# Nanobody edits against a PPM-type phosphatase domain

The target is a PPM-type phosphatase domain-containing protein from Bacteroidales.

Target sequence: MRYVYNQTVKGASHADAGKECQDASLSWTDDDLAIIVVSDGHSGEKHSNSATGAALASQITQNHLREFCNDVDAKWLSHQSDDNIKRLCTSILAEWTREIDELEEGADIVSYGCTLIAFAQTKHFWFALQIGDGRCVMQNKAGEWIQPIPWDDRCILNMTTSLCDENAANEFRFAYGDVESIPKAVFLCSDGIDGTFGSGELLYGFYGNIIKSINDDGIENVVSQLPEVLSHYSRTVSKDDMSIAFVLNDT

Starting nanobody, numbered sequentially along the chain: QVQLQESGGGLVQAGGSLRLSCTTSGFTSIIFSVSWFRQAPGEEREFVGAIRKRSGGTDYADSVKGRFTISRDNAKNTFYLQMNSLKTEDTAVYYCAASKYLIFIPIELYDYWGQGTQVTVSS

Here is the predicted structure of the unmutated complex.
Amino acid sequence: MRYVYNQTVKGASHADAGKECQDASLSWTDDDLAIIVVSDGHSGEKHSNSATGAALASQITQNHLREFCNDVDAKWLSHQSDDNIKRLCTSILAEWTREIDELEEGADIVSYGCTLIAFAQTKHFWFALQIGDGRCVMQNKAGEWIQPIPWDDRCILNMTTSLCDENAANEFRFAYGDVESIPKAVFLCSDGIDGTFGSGELLYGFYGNIIKSINDDGIENVVSQLPEVLSHYSRTVSKDDMSIAFVLNDT
Amino acid sequence: QVQLQESGGGLVQAGGSLRLSCTTSGFTSIIFSVSWFRQAPGEEREFVGAIRKRSGGTDYADSVKGRFTISRDNAKNTFYLQMNSLKTEDTAVYYCAASKYLIFIPIELYDYWGQGTQVTVSS
Repeated sequence: MRYVYNQTVKGASHADAGKECQDASLSWTDDDLAIIVVSDGHSGEKHSNSATGAALASQITQNHLREFCNDVDAKWLSHQSDDNIKRLCTSILAEWTREIDELEEGADIVSYGCTLIAFAQTKHFWFALQIGDGRCVMQNKAGEWIQPIPWDDRCILNMTTSLCDENAANEFRFAYGDVESIPKAVFLCSDGIDGTFGSGELLYGFYGNIIKSINDDGIENVVSQLPEVLSHYSRTVSKDDMSIAFVLNDT
Repeated sequence: QVQLQESGGGLVQAGGSLRLSCTTSGFTSIIFSVSWFRQAPGEEREFVGAIRKRSGGTDYADSVKGRFTISRDNAKNTFYLQMNSLKTEDTAVYYCAASKYLIFIPIELYDYWGQGTQVTVSS
């Protein structure tokens, strides 16, 4: 049985300041298609609309991924797959910018700045795309933990790439594969979760515990506890908004 | 309310075996797991293993996998830690703890603790 899920929790810093959550996450699935999306709105006074920016990015991305996956046959991987994914990323960015202008004529795009991570799979292929920090983690068919999207060295300390960057269309990173490489599990997270665990090994341990608990005790028991667990990590470690999204495939 | 009491600690030679018991009372439907932790002198308390109350599924720290086994007896409200092939490094105070969470998480999210039982492994 396949599980597709997302959870966003307001971080301790925002709760204490009486501010809104600036993370967004979405998930969508049917018989053949699974989509997960996470967006992290930037903090600070120059990003005063970043919660709206993240929410728009998530919804627009889910819609574009659904359309893309419905239009593409199993052979798109042989027809310049990089160019197809780049055009998809550009179309997401263009609509995100256009919808912000429709909300606020002459809007300062920087005030809506956010990151974006998304994953989609069909029966025939999968792909993931990312701009900014946060993390995409997979467990492959062999049970190994991998990070398919190359890390961006510009995402260090207080710097990250963003949808609001002037060169955003060229800052997307991505990965993809065919039916033989569809993973057993995929997790997306915002930097609140990523920053909670100081290493990939600790993050993989957390994800592995989620999978094992779902297998042992059922999905409903685990997902009902995730909000409190994430809130605890935010209050005691990162202070940040916390977003997780995952796809778990049957083997 | 919820109470846990460890027993069965003692002195044992390296290579030996020991079984600890965690007798429980007052467990409610909100308790989902029982875990064992240990603390050596001058060190922080560390996870040893856990058992999920409903399913009986277990998980273990890498340092004890294959040597330690957690089990339960629901009729006696008791959880066991069977420790085999003991090493001097296993010397510690052992605690059982209960949690309302199924996901194994930071030690401060364990709501209920026993008082501990000393295990000493001599060479």

All structures and binding effects described here are predicted, not measured.

## Trial 1

Binder Leu102, in CDR3, rests against target Asp217, Asn221 and Gln225 and makes backbone hydrogen bonds to Ser213 and Gln225. What does Leu102→Asp do?

Result: The modelled interaction gets weaker, so the starting design remains the current lead. The variant cannot be placed reliably, perhaps because its new negative charge would sit beside target Asp217.

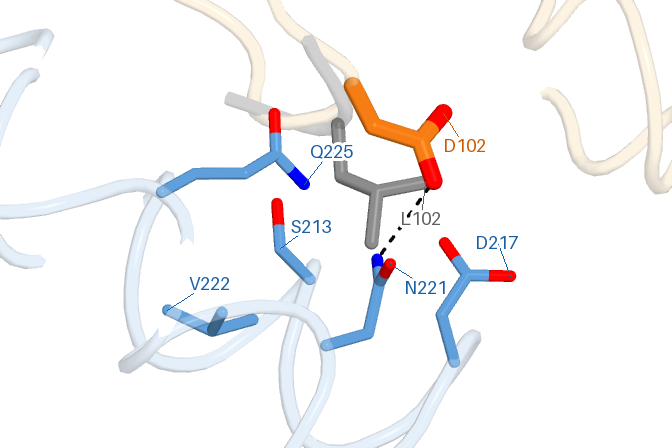
Leu102→Asp, with the old side chain gray, the new one orange, and target Ser213, Asp217, Asn221, Val222 and Gln225 blue. Here and below, any dashes link polar atoms that lie close in one sampled model; some don't hold up in repeat predictions, and the text doesn't count them.

## Trial 2

In CDR2, binder Gly57 only grazes target Asp216. How does Gly57→Ser fare?

Result: It underperforms the current lead in silico, with no dependable pose. So faint a contact does not explain this, though the loop may need glycine's flexibility.

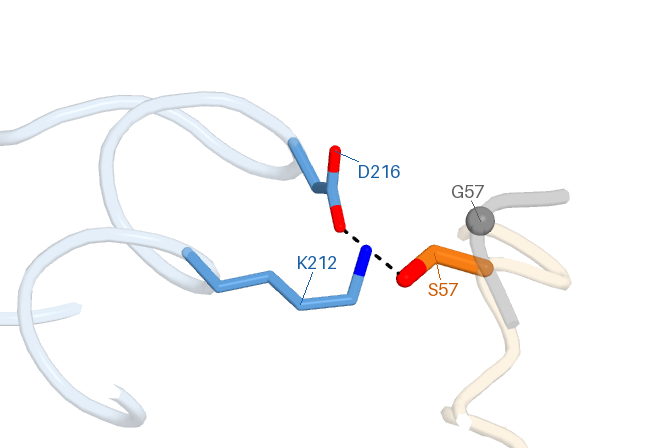
Gly57→Ser with target Lys212 and Asp216.

## Trial 3

Binder Asp59, in CDR2, lies against target Lys212. What follows from Asp59→Leu?

Result: The edit is predicted to impair binding and is dropped. Its contacts are uncertain, but leucine may forfeit an attraction to the positive lysine.

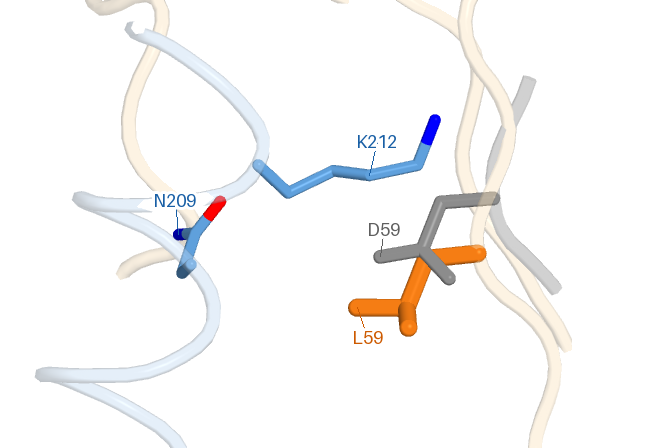
Asp59→Leu with target Asn209 and Lys212.

## Trial 4

Binder Arg52, in CDR2, forms salt bridges with target Asp216 and Asp217, hydrogen-bonds to Ser213 and sits against the positive Lys212. How does Arg52→Ser compare?

Result: It outperforms the starting design in silico and becomes the current lead. Ser52 hydrogen-bonds to target Asp217. Binder Ser55 gains a backbone hydrogen bond to that aspartate and Ile103 reaches target Asn209, while Asp59 loses contact with target Lys212. Relief from charge repulsion and a better-seated loop may outweigh the lost salt bridges.

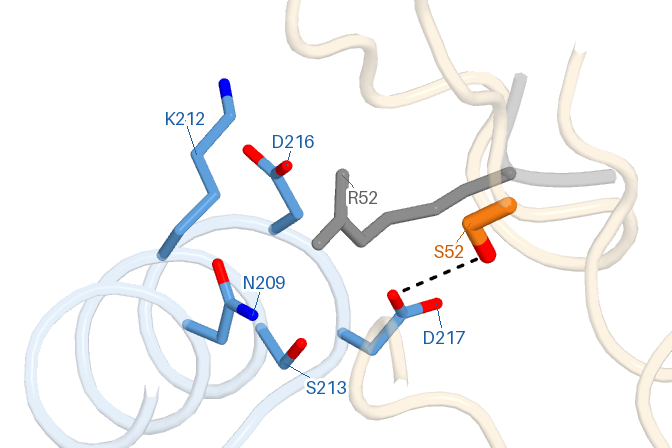
Arg52→Ser with target Asn209, Lys212, Ser213, Asp216 and Asp217.

## Trial 5

In CDR3, binder Lys100 makes a backbone hydrogen bond to target Gln225, and Ile103 touches target Asn209 and Val222. What happens with Lys100→Gln/Ile103→Leu?

Result: The modelled interaction gets much weaker, and neither edit is kept. No trustworthy pose emerges. The lost positive charge or the altered branching could be responsible, but the pair does not separate them.

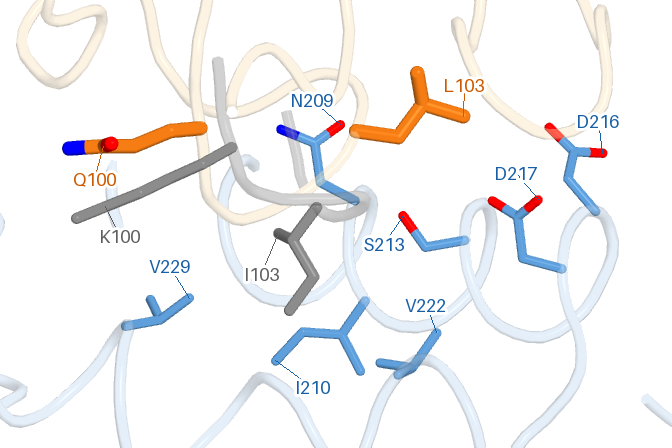
Lys100→Gln/Ile103→Leu with target residues including Asn209, Ile210, Val222 and Val229.

## Trial 6

Binder Ser55, in CDR2, touches target Asp216 and hydrogen-bonds to Asp217 through both backbone and side chain. What is the effect of Ser55→Asn?

Result: It is predicted to impair binding severely and is set aside. The variant's placement is unresolved. Asparagine is also polar, but may be too long to reproduce serine's bonding geometry.

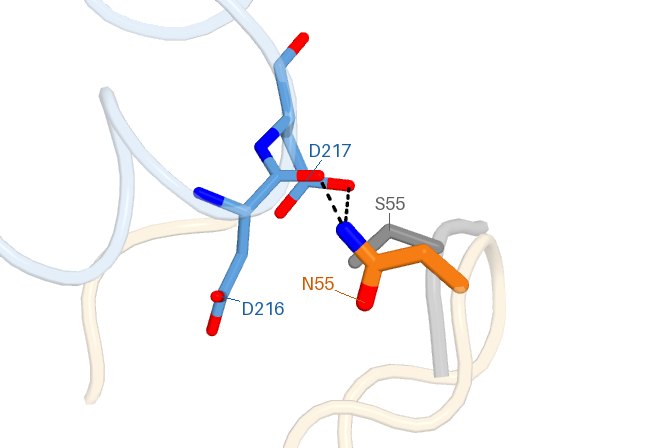
Ser55→Asn with target Asp216 and Asp217.

## Trial 7

Binder Arg54, in CDR2, forms a salt bridge with target Asp217 and hydrogen-bonds to its backbone. How does Arg54→Tyr perform?

Result: In silico, it underperforms the current lead by a wide margin and has no reliable pose. A neutral aromatic ring cannot form a salt bridge and probably suits this acidic patch poorly.

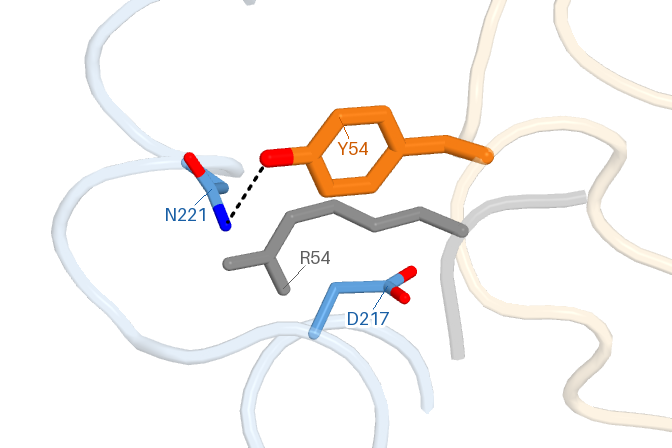
Arg54→Tyr with target Asp217 and Asn221.

## Trial 8

In CDR3, binder Phe104 makes a backbone hydrogen bond to target Asn209. What does Phe104→Arg change?

Result: The modelled interaction gets much stronger, making this the current lead. Arg104 keeps the backbone bond and adds a side-chain hydrogen bond to Asn209, while binder Tyr101 gains one to target His232. The benefit plausibly comes from offering the target's amide a donor that phenylalanine's ring lacks.

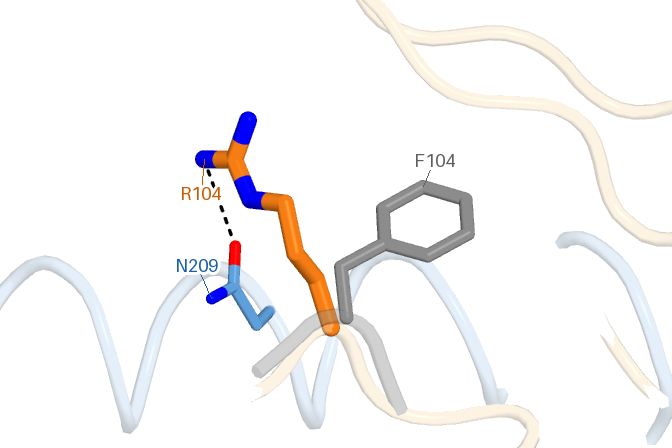
Phe104→Arg with target Asn209.

## Trial 9

In CDR2, binder Ser55 hydrogen-bonds to target Asp217, and Thr58 makes a backbone hydrogen bond to target Lys212. What comes of Ser55→Tyr/Thr58→Arg?

Result: The pair is predicted to impair binding greatly and is discarded. Its contacts cannot be assigned. Tyrosine may crowd serine's site, and arginine may repel target Lys212, but neither edit can be blamed alone.

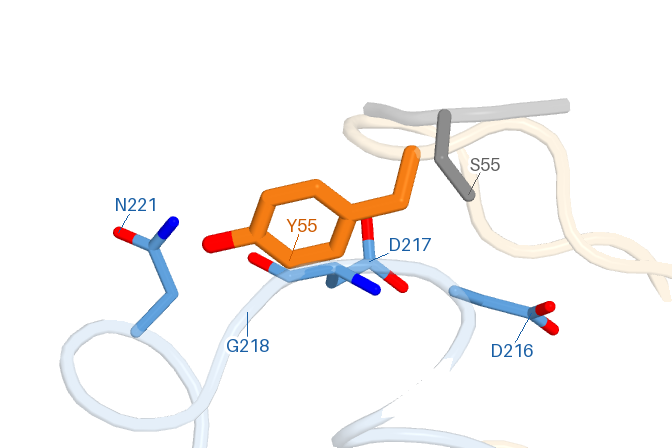
Ser55→Tyr, laid onto the earlier design's pose, with target Asp216, Asp217, Gly218 and Asn221.

## Trial 10

In CDR3, binder Ile105 just brushes target Tyr233, while Leu109 lies against target His232, Tyr233 and Thr236. How does Ile105→Leu/Leu109→Asp fare?

Result: Together the edits are predicted to improve binding, and both enter the current lead. Leu105 settles against target Phe206 and Tyr233, while Asp109 hydrogen-bonds to target His232 and Tyr233. Binder Tyr101 loses its bond to His232, and binder Pro106 no longer touches Tyr233. Fuller hydrophobic contact, the new polar bonds or both could account for the gain.

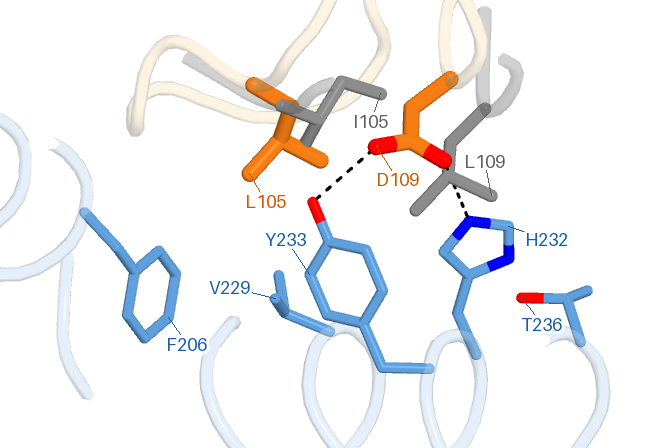
Ile105→Leu/Leu109→Asp with target Phe206, Val229, His232, Tyr233 and Thr236.

## Trial 11

Binder Ser55 touches target Asp217 and still hydrogen-bonds to it through backbone and side chain. With CDR3 now altered, what does Ser55→Asn do in CDR2?

Result: Again the modelled interaction gets much weaker, and serine stays. The pose is once more uncertain. The repeat suggests a local need for a small side chain that the CDR3 edits do not relieve.

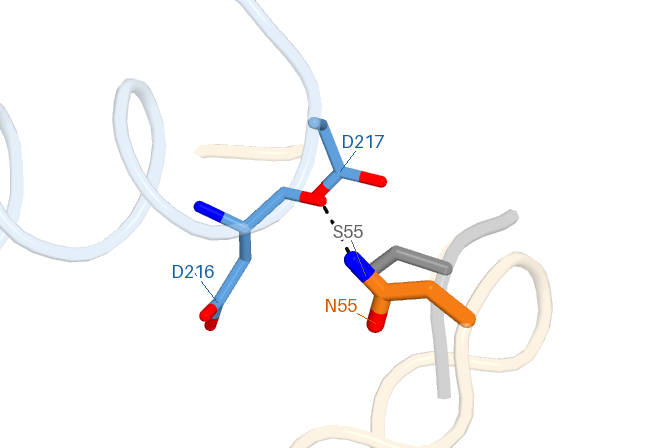
Ser55→Asn beside target Asp216 and Asp217.

## Trial 12

Binder Arg104, in CDR3, lies against target Asn209 and hydrogen-bonds to it through backbone and side chain. What happens when Arg104→Glu reverses the charge?

Result: The variant underperforms in silico, so arginine is retained. Glu104 keeps the contact and the backbone bond but lacks the side-chain bond. Phenylalanine lacks it too, which supports a role for that bond in arginine's advantage.

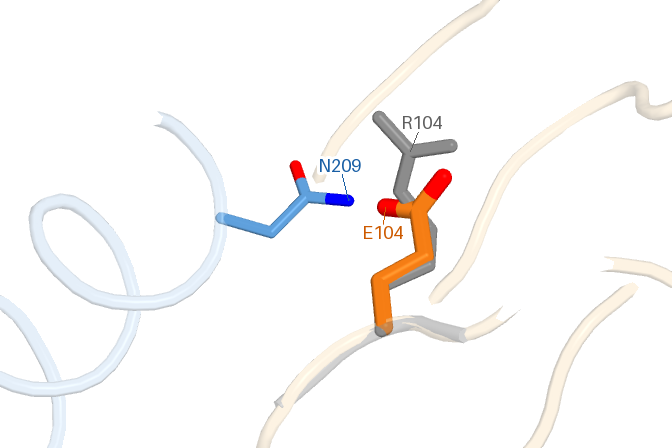
Arg104→Glu with target Asn209.

## Trial 13

Binder Ile103, in CDR3, nestles among target Asn209, Ile210, Val222 and Leu226. How does Ile103→Met compare?

Result: Methionine is predicted to impair binding and is not kept. It touches target Phe206, Asn209 and Ile210 but leaves Val222 and Leu226. Nearby in the binder, Leu102 loses its backbone bond to target Ser213, Arg104 its side-chain bond to target Asn209, and Leu105 its contact with target Phe206. Isoleucine's branched shape seems to help position this whole stretch of loop.

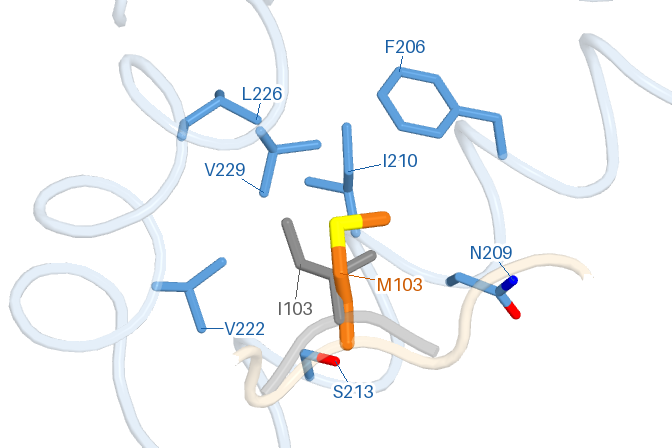
Ile103→Met with target residues including Phe206, Asn209, Ile210, Val222 and Leu226.

## Trial 14

Binder Ser52, in CDR2, hydrogen-bonds to target Asp217. What does the reversion Ser52→Arg do in the current lead?

Result: The modelled interaction gets weaker, so Ser52 stays. Arginine regains its salt bridges to target Asp216 and Asp217 and its bond to Ser213, and binder Ile103 picks up target Phe206. However, Arg52 again sits near target Lys212, and binder Ser55 loses its backbone bond to Asp217. As in trial 4, these costs appear to exceed the value of the salt bridges.

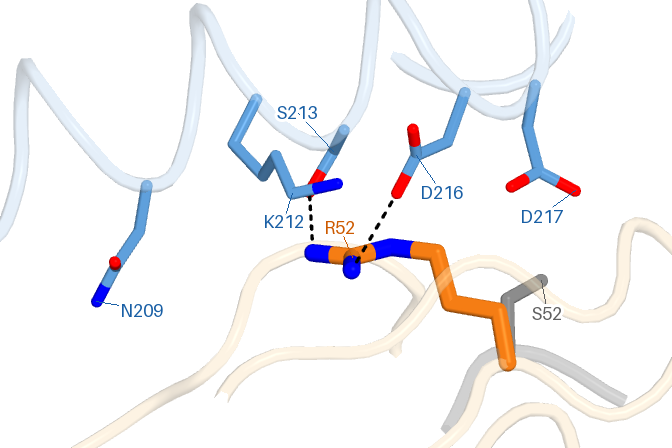
Ser52→Arg with target Asn209, Lys212, Ser213, Asp216 and Asp217.

## Trial 15

Binder Leu102, in CDR3, still touches target Asp217, Asn221 and Gln225, with backbone bonds to Ser213 and Gln225. What is the effect of Leu102→Asn?

Result: It underperforms heavily in silico, yields no credible pose and is dropped. Since asparagine is neutral, repulsion alone cannot explain the losses with both it and aspartate. Leucine's nonpolar bulk probably matters.

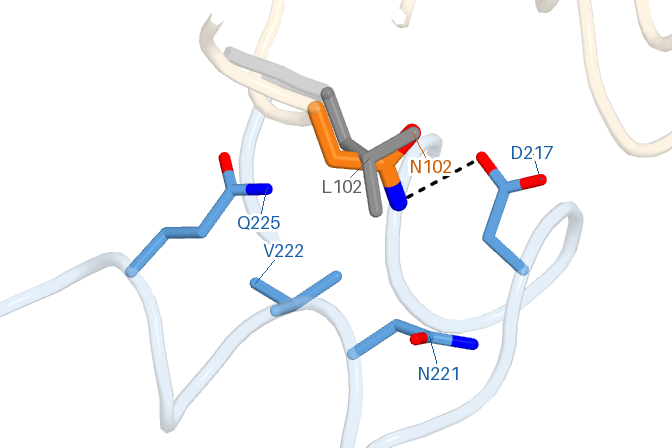
Leu102→Asn with target Asp217, Asn221, Val222 and Gln225.

## What the target wants from a binder

The best design comes from trial 10 and carries Arg52→Ser/Phe104→Arg/Ile105→Leu/Leu109→Asp. It far outperforms the start in silico, and its interface is predicted with confidence.

Final sequence: QVQLQESGGGLVQAGGSLRLSCTTSGFTSIIFSVSWFRQAPGEEREFVGAISKRSGGTDYADSVKGRFTISRDNAKNTFYLQMNSLKTEDTAVYYCAASKYLIRLPIEDYDYWGQGTQVTVSS

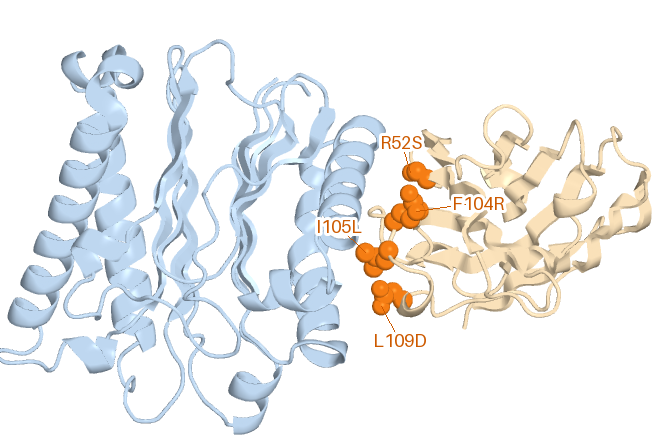
The final complex, with the target pale blue, the binder pale orange and side chains that differ from the start as orange spheres.

On this largely helical site, the predictions favor a hydrophobic core in CDR3: leucine at 102, isoleucine at 103 against target Ile210, Val222 and Leu226, and leucine at 105 against target Phe206 and Tyr233. Around it, they favor hydrogen-bonding side chains: arginine at 104 for target Asn209, and aspartate at 109 for target His232 and Tyr233. The choices at 105 and 109 are supported only as a pair.

In CDR2, they favor small serines at 52 and 55 bonding to target Asp217, with binder Arg54, Gly57 and Asp59 retained. They disfavor arginine at 52 beside target Lys212, larger side chains at 55, short polar ones at 102, methionine at 103, and phenylalanine or glutamate at 104.